A minibinder against the response regulator AlgR

The surface that this binder covers on AlgR, a bacterial response regulator of the LytT family, is rich in positive charge. Several arginines and a lysine project from its loops and from the neighbouring strands and helices, and the 65-residue binder lays its first and third helices across them.

The target sequence: MDKVTQRQQIAAKTYRGVELIPTENIYYFLADQKYVSVRHKNGSVLIDETLKELEQEFGNRFIRIHRNALISLDYLDGLELVSAGQYQVRCREIDERLAVSRRHLPTLRNKIFHL

The starting binder: MSLADYLVNELDEIAEEHIDNGLPKGETRRRLYGLLRIAEASGDKRAIDDARQFIEEVERDYLNQ

Co-folded model of the target and the binder:
């Protein structure tokens, strides 16, 4: 049973104030040094939360694909082999591809084939 | 599982611990380079090359800030 404490929006501080990002609009989270980048329908924004915290809160909707990345199951479009043993995920509506680490590949493959 | 594959998995787990749980940079380095010394002692060229490349990436992306 999903608890009511899962956020429906993430607040990100920006130069102009605070941007509220509906979690349903998020394609992926990417750890970049000391911040996490939130890629969403209107661009990208940085937040001061960890992938571990995000994974714990949103694990029913996002899956860890790499030590540095969580991808939305709603926007996950495919798993592509790009070279010997190296996989990437395709995300709907955007052109960037995200690397899948070897440690996370088995769990991702299992999830894809049981959706 | 090859030695190279095993060591890269262990290195990745250390890097993820740094990202997820705030393992200090000094301790992260100690653990990474400890595994590199194991790879070097093995004499396995692939294990050595893969470990060095992995550690270089982690240093660039997360530790040299």
């Amino acid at each position: 049973m999903d608890k009511v404490t899962q956020r429906q929006q993430i607040a990100a501080k920006t130069y102009r104030g605070v941007e509220l990002i509906p979690t349903e609009n998020i394609y992926y989270f990417l750890a970049d040094q000391k911040y996490v980048s939130v890629r969403h329908k209107n661009g990208s924004v940085l937040i001061d939360e960890t992938l571990k915290e995000l994974e714990q809160e949103f694990g029913n909707r996002f899956i860890r694909i790499h030590r540095n990345a969580l991808i939305s199951l709603d926007y996950l479009d495919g798993l592509e082999l790009v070279s010997a043993g190296q996989y990437q995920v395709r995300c709907r509506e955007i052109d960037e591809r995200l690397a899948v680490s070897r440690r996370h590949l088995p769990t991702l493959r299992n999830k894809i084939f049981h959706l | 599982m090859s030695l190279a594959d095993y060591l890269v998995n262990e290195l990745d787990e250390i890097a993820e611990e740094h990202i997820d749980n705030g393992l200090p940079k000094g301790e992260t380095r100690r653990r990474l380079y400890g595994l590199l010394r194991i790879a070097e002692a093995s004499g396995d060229k692939r294990a050595i090359d893969d470990a060095r490349q992995f550690i270089e990436e982690v240093e660039r992306d997360y530790l040299n800030q």

The basic side chains belong to target K52, R64, R67, R102 and R103, with H104 close by. Target A31, D32, Q33 and N68 lie by the end of the binder's third helix. Everything said here about binding comes from a computed score for the interface, and the structures are predictions too. Each variant is made from the reference, the best design so far, and compared with it. Edited residues are always the binder's.

We begin on helix 1 with D12->E and D20->E. D12 forms salt bridges with target R67 and R103, while D20 pairs with target R64 and rests against K52. The variant scores far below the reference, and no reliable binding pose emerges. Both edits keep the charge and add one methylene, so reach probably matters at one or both positions.

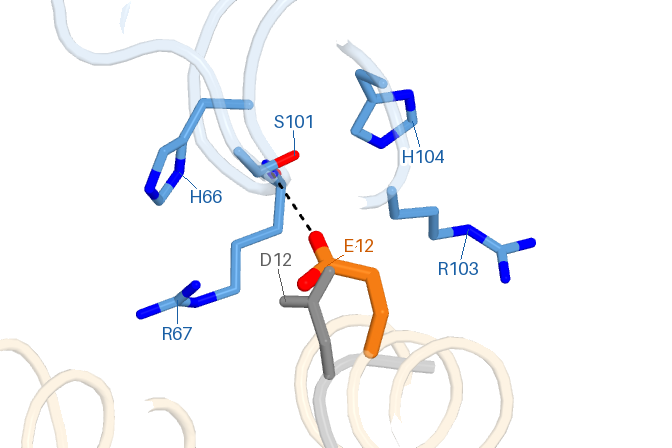
D12->E near target R67, R103 and H104, with the old side chain gray, the new one orange and target residues blue, as in all the close-ups. Throughout, dashed lines are the polar contacts of just the one model drawn; a bond that most other predictions lack is treated as absent in the text.

D5->S on helix 1 comes with F54->A on helix 3. D5 makes a salt bridge with target R102, and the F54 ring lies against target R67. Predicted affinity is much lower, and the binder cannot be placed with confidence. Giving up a charge pair and an aromatic contact together could explain this, though their shares are unknown.

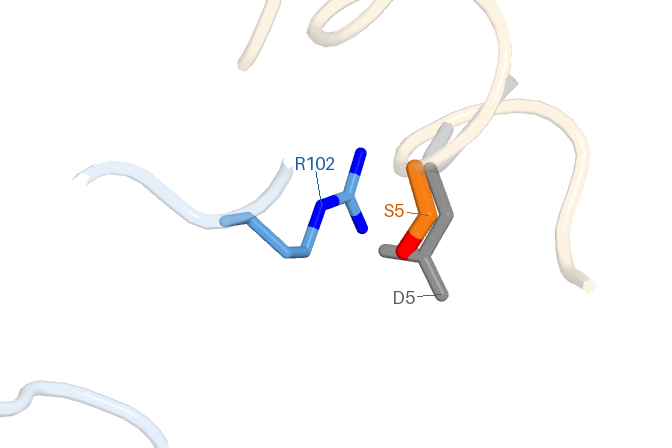
D5->S beside target R102, with the variant superimposed on the earlier design's pose.

E13->K on helix 1 is paired with G34->A on helix 2. E13 only grazes target R103, and G34 has no steady contact with the target. This variant scores above the reference and replaces it, so both edits carry forward. K13 now packs against R103, despite the like charge, while A34 stays out of the interface. The lysine's long aliphatic stem may supply useful contact, or alanine may steady a helix that glycine leaves flexible.

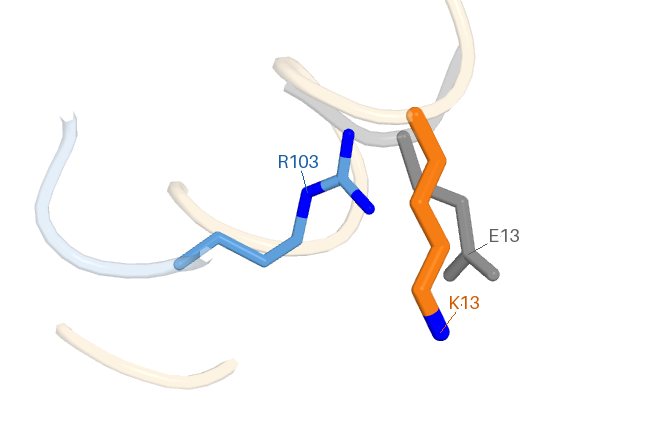
E13->K next to target R103.

Next come L35->Y on helix 2 and Y62->W on helix 3. L35 makes no lasting target contact, and Y62 hydrogen-bonds to target N68. The pair is predicted to be very helpful and gives a new reference. W62 trades the hydrogen bond for packing against target A31, D32 and Q33, while Y35 stays clear. Binder V8 and D50 also pick up target R102, by packing and by a salt bridge respectively. The broad indole is a plausible source of the gain, but this variant cannot separate it from Y35.

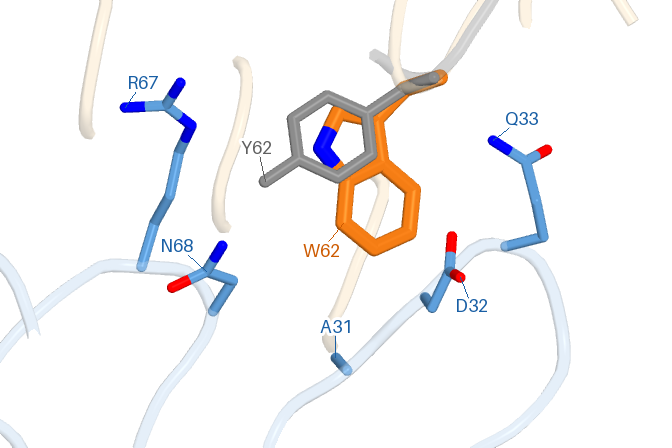
Y62->W among target A31, D32, Q33, R67 and N68.

K13->W and W62->Y change the lysine lying on target R103 and the tryptophan covering target A31, D32 and Q33. The result falls far below the reference. W13 still packs against R103, but Y62 leaves the tryptophan's patch and returns to its hydrogen bond with target N68. Binder D12 stops packing against target R67, and binder Q65 loses target Q33. Uncovering that patch probably costs something, and the bulk at 13 may add to it.

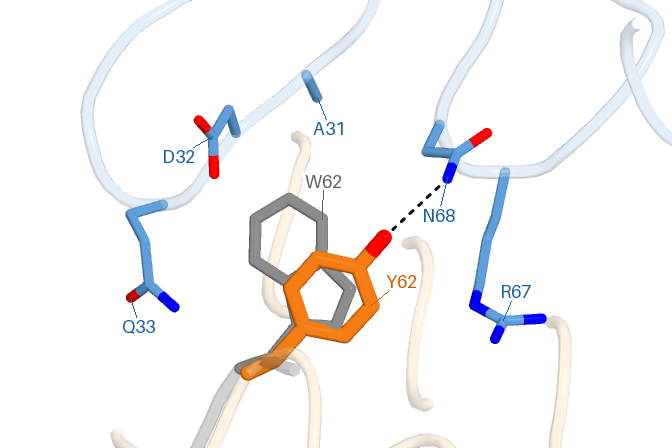
W62->Y with target A31, D32, Q33, R67 and N68.

E16->Q alters a helix 1 residue at the centre of the basic cluster. E16 packs against target R64 and R67, forms salt bridges with R64 and R103, and hydrogen-bonds to H104. The edit is predicted to be very harmful. Q16 manages only a hydrogen bond to R64. Binder D12 and F54 lose their packing on R67, and new contacts elsewhere, including a salt bridge from binder D61 to R67, do not compensate. Glutamine has nearly the shape of glutamate, which points to the missing charge.

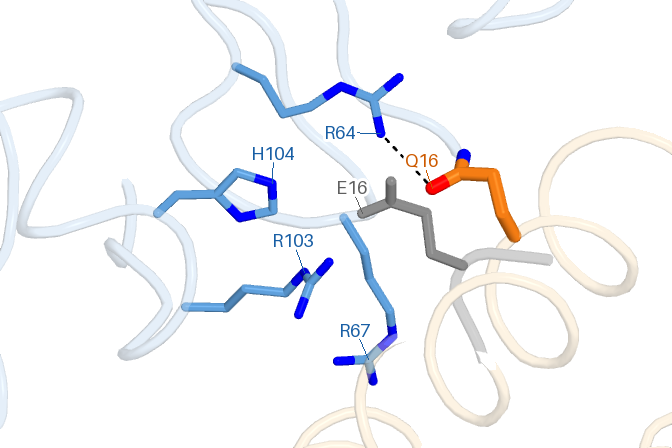
E16->Q amid target R64, R67, R103 and H104.

E16->Y and F54->E exchange an acid for a ring and a ring for an acid. E16 bridges target R64 and R103, and F54 leans on target R67. Predicted affinity is lower. Y16 packs against all of these arginines and target H104, keeping the hydrogen bond to the histidine. E54 forms a salt bridge with R67, while binder D12 loses its packing there. The ring and the relocated acid may partly make up for the salt bridges lost at 16.

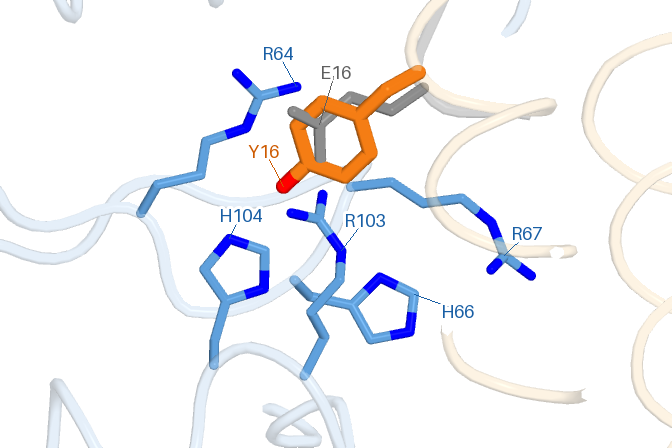
E16->Y surrounded by target R64, H66, R67, R103 and H104.

R46->Y replaces a helix 3 arginine that sits close to the like charge of target R102. It scores far below the reference, without a dependable pose. The contacts do not explain this, since removing a repulsion would ordinarily help. R46 may have a role within the binder, or tyrosine may simply fit badly.

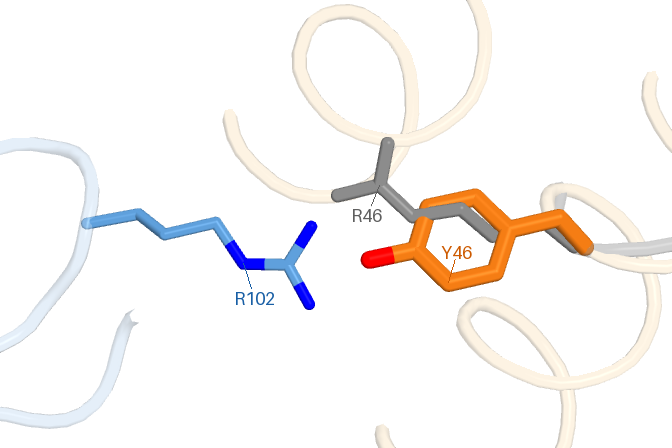
R46->Y near target R102, with the variant overlaid on the earlier design's pose.

E16->R is combined with Q65->N at the binder's tail. E16 pairs with target R64 and R103, and Q65 rests on target Q33. Predicted affinity is far lower, and the model finds no convincing placement. A positive charge among the target's arginines is the likely problem, although the shorter side chain at 65 is not tested alone.

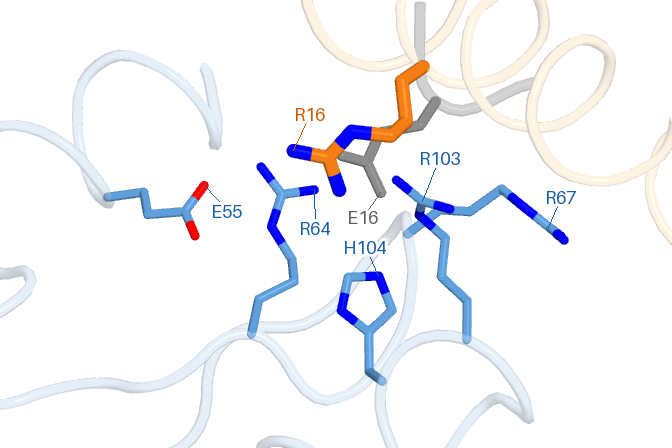
E16->R with target E55, R64, R67, R103 and H104.

F54->L and V58->A both shrink side chains on helix 3. F54 packs against target R67, which V58 just brushes. Together they are predicted to be harmful. L54 and A58 make only glancing contact with R67, and new packing by binder A15 on R67 and binder I19 on target N68 does not offset the change. A flat ring probably supports the arginine better than a branched side chain does.

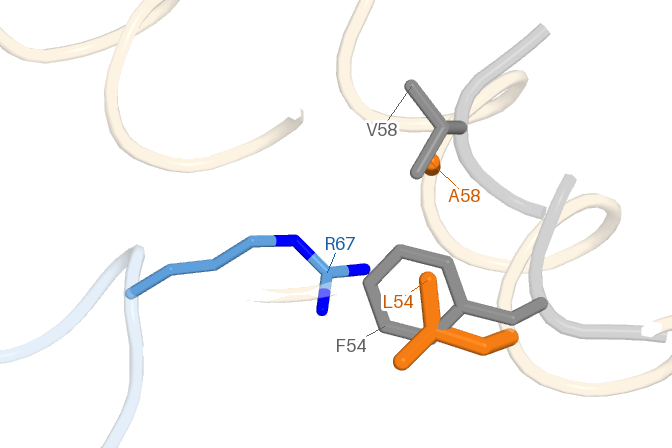
F54->L and V58->A beside target R67.

In E27->T with W62->F, the helix 2 glutamate has no steady target contact and the tryptophan lies over target A31, D32 and Q33. The variant scores below the reference. T27 remains outside the interface. F62 reaches the same patch and target N68 as well, but binder V8 slips off target R102. The smaller ring may fill the site less well, though the edit at 27 could contribute.

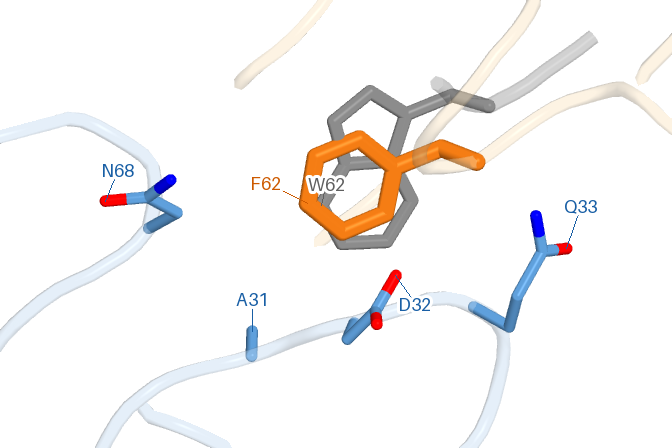
W62->F against target A31, D32, Q33 and N68.

K13->Y and E16->R act on neighbouring turns of helix 1, where K13 packs against target R103 and E16 bridges R103 and R64. The combination is predicted to be severely harmful, and the pose is uncertain. Both variants carrying R16 behave this way, which supports charge repulsion as the cause and says little about Y13.

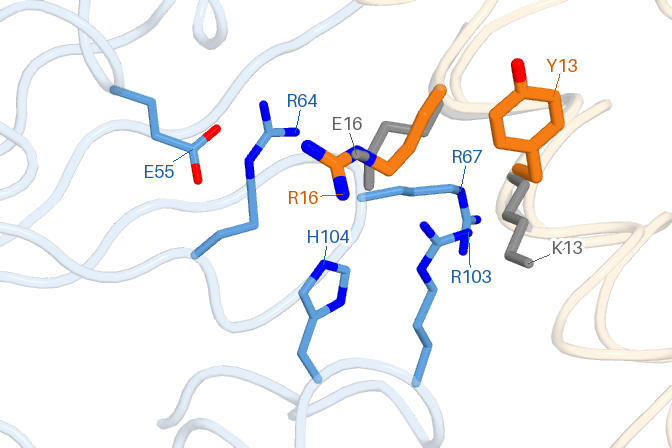
K13->Y and E16->R near target E55, R64, R67, R103 and H104.

W62->F by itself changes only the ring that covers target A31, D32 and Q33. Predicted affinity is lower. F62 again touches that patch and target N68, and binder R60 and D61 gain backbone hydrogen bonds with Q33. However, the salt bridges from binder E16 to target R64 and binder D50 to target R102 disappear. The size of this ring may therefore influence how the whole binder sits.

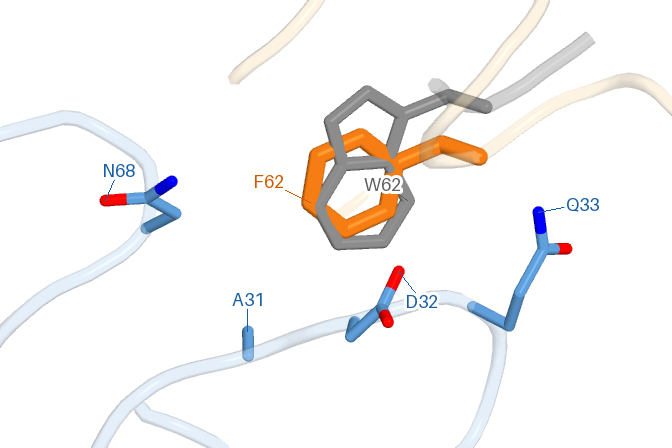
W62->F as a single edit, with target A31, D32, Q33 and N68.

L11->A trims a helix 1 residue that has no steady contact with the target. It scores above the reference and is carried forward in its place. A11 makes no steady contact either, so the interface offers no direct explanation. The smaller side chain may let the binder's helices settle a little differently.

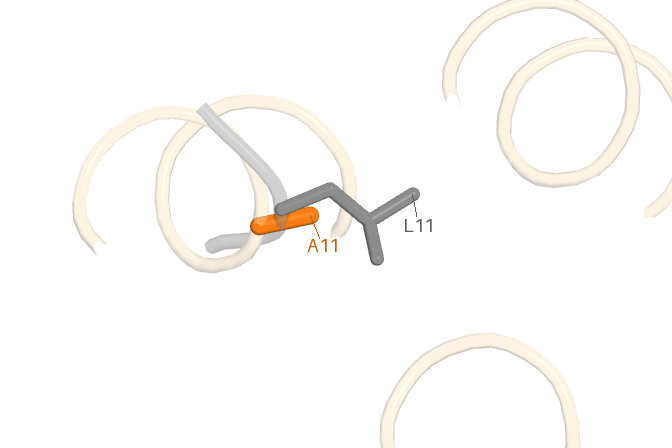
L11->A, with no target residue near enough to be drawn.

E57->R reverses a charge on helix 3, where the glutamate forms a salt bridge with target R67. The edit is predicted to be harmful. R57 now places a positive charge close to R67, and binder V8 loses its packing on target R102. Turning an attraction into a repulsion is the simplest reading.

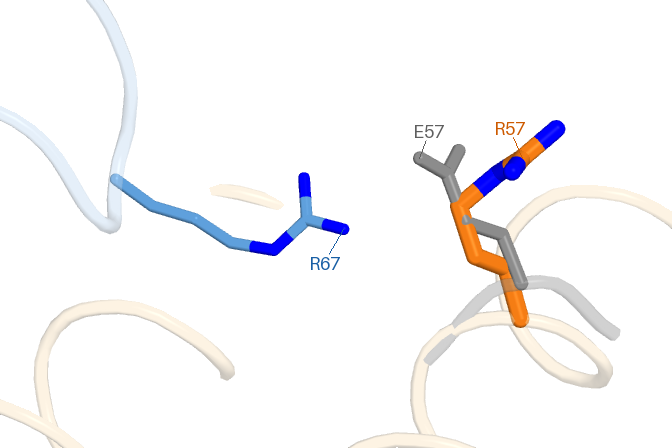
E57->R next to target R67.

E16->D shortens the acid that packs against target R64 and R67 and bridges R64 and R103. The variant lands far below the reference, with no trustworthy pose. Charge alone seems insufficient here, since aspartate probably cannot reach the same partners. Glutamate is the only residue tried at 16 that offers both the negative charge and the length.

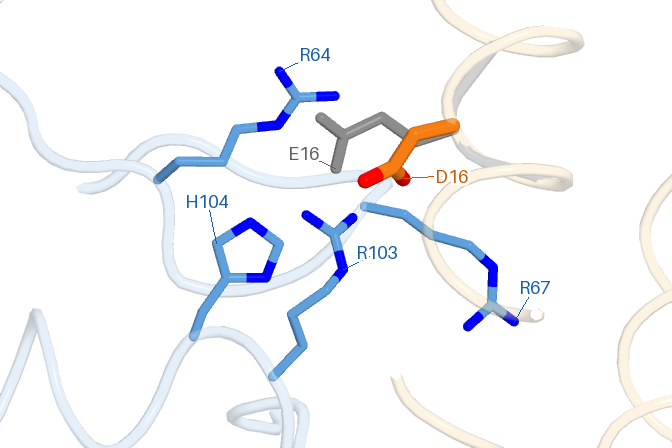
E16->D among target R64, R67, R103 and H104, with the variant placed on the earlier design's pose.

W62->Y, this time alone, replaces the indole lying on target A31, D32 and Q33. Predicted affinity is lower. Y62 packs against target R67 and hydrogen-bonds to N68 instead. Binder I19 gains contact with N68, but binder D12 loses its packing on target R103 and binder D61 its backbone hydrogen bond to Q33. Taken with the phenylalanine result, this suggests that the site prefers the larger ring.

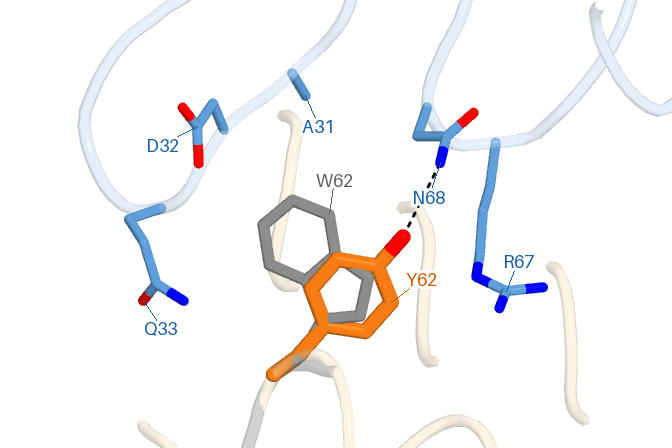
W62->Y as a single edit, with target A31, D32, Q33, R67 and N68.

A51->T on helix 3 and N64->D in the binder's tail change residues with no steady target contact. The pair scores below the reference. Neither new side chain engages the target, so the contacts leave the drop unexplained, although threonine generally suits a helix less well than alanine.

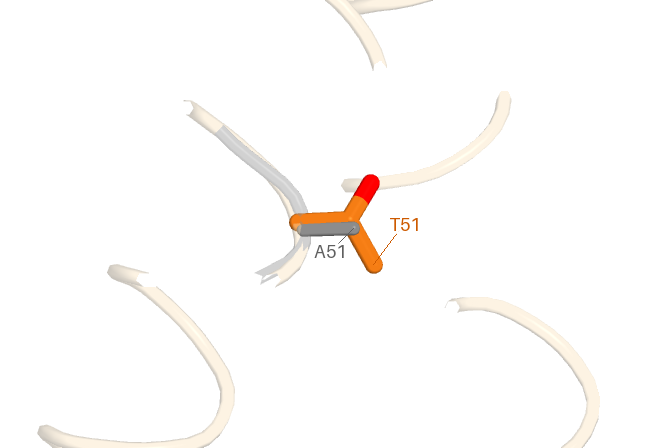
A51->T, with no target residue close enough to be shown.

The best design overall carries L11->A, E13->K, G34->A, L35->Y and Y62->W. It scores far above the starting binder, and its interface is predicted with confidence.

Its sequence: MSLADYLVNEADKIAEEHIDNGLPKGETRRRLYAYLRIAEASGDKRAIDDARQFIEEVERDWLNQ

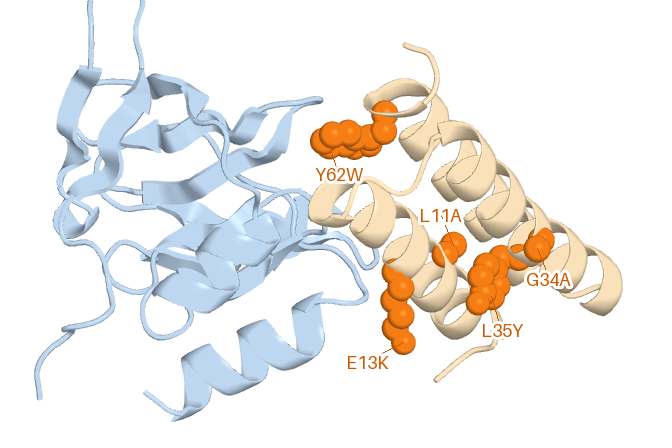
The whole final complex, with the target pale blue, the binder pale orange and the side chains that differ from the start as orange spheres.

On this target, the predictions favor acids of the proper length facing the arginines. The clearest case is glutamate at binder position 16, between target R64 and R103. Binder E57 pairs with target R67 and is preferred to arginine. Aspartates at binder positions 12 and 20 serve target R67, R103 and R64, and those at 5 and 50 serve R102, though none of these is tested individually.

The predictions also favor aromatic packing on helix 3. Tryptophan at binder position 62, over target A31, D32 and Q33, outscores both smaller rings, and phenylalanine at 54 appears to suit target R67, on the evidence of paired edits. What they disfavor is neutralizing, reversing or shortening the acid at 16, lengthening those at 12 and 20 together, and shrinking the rings. Positive charge is not excluded everywhere, since the best design keeps binder K13 and R46 beside target arginines. Positions away from the interface count too, with alanine favored over leucine at binder position 11.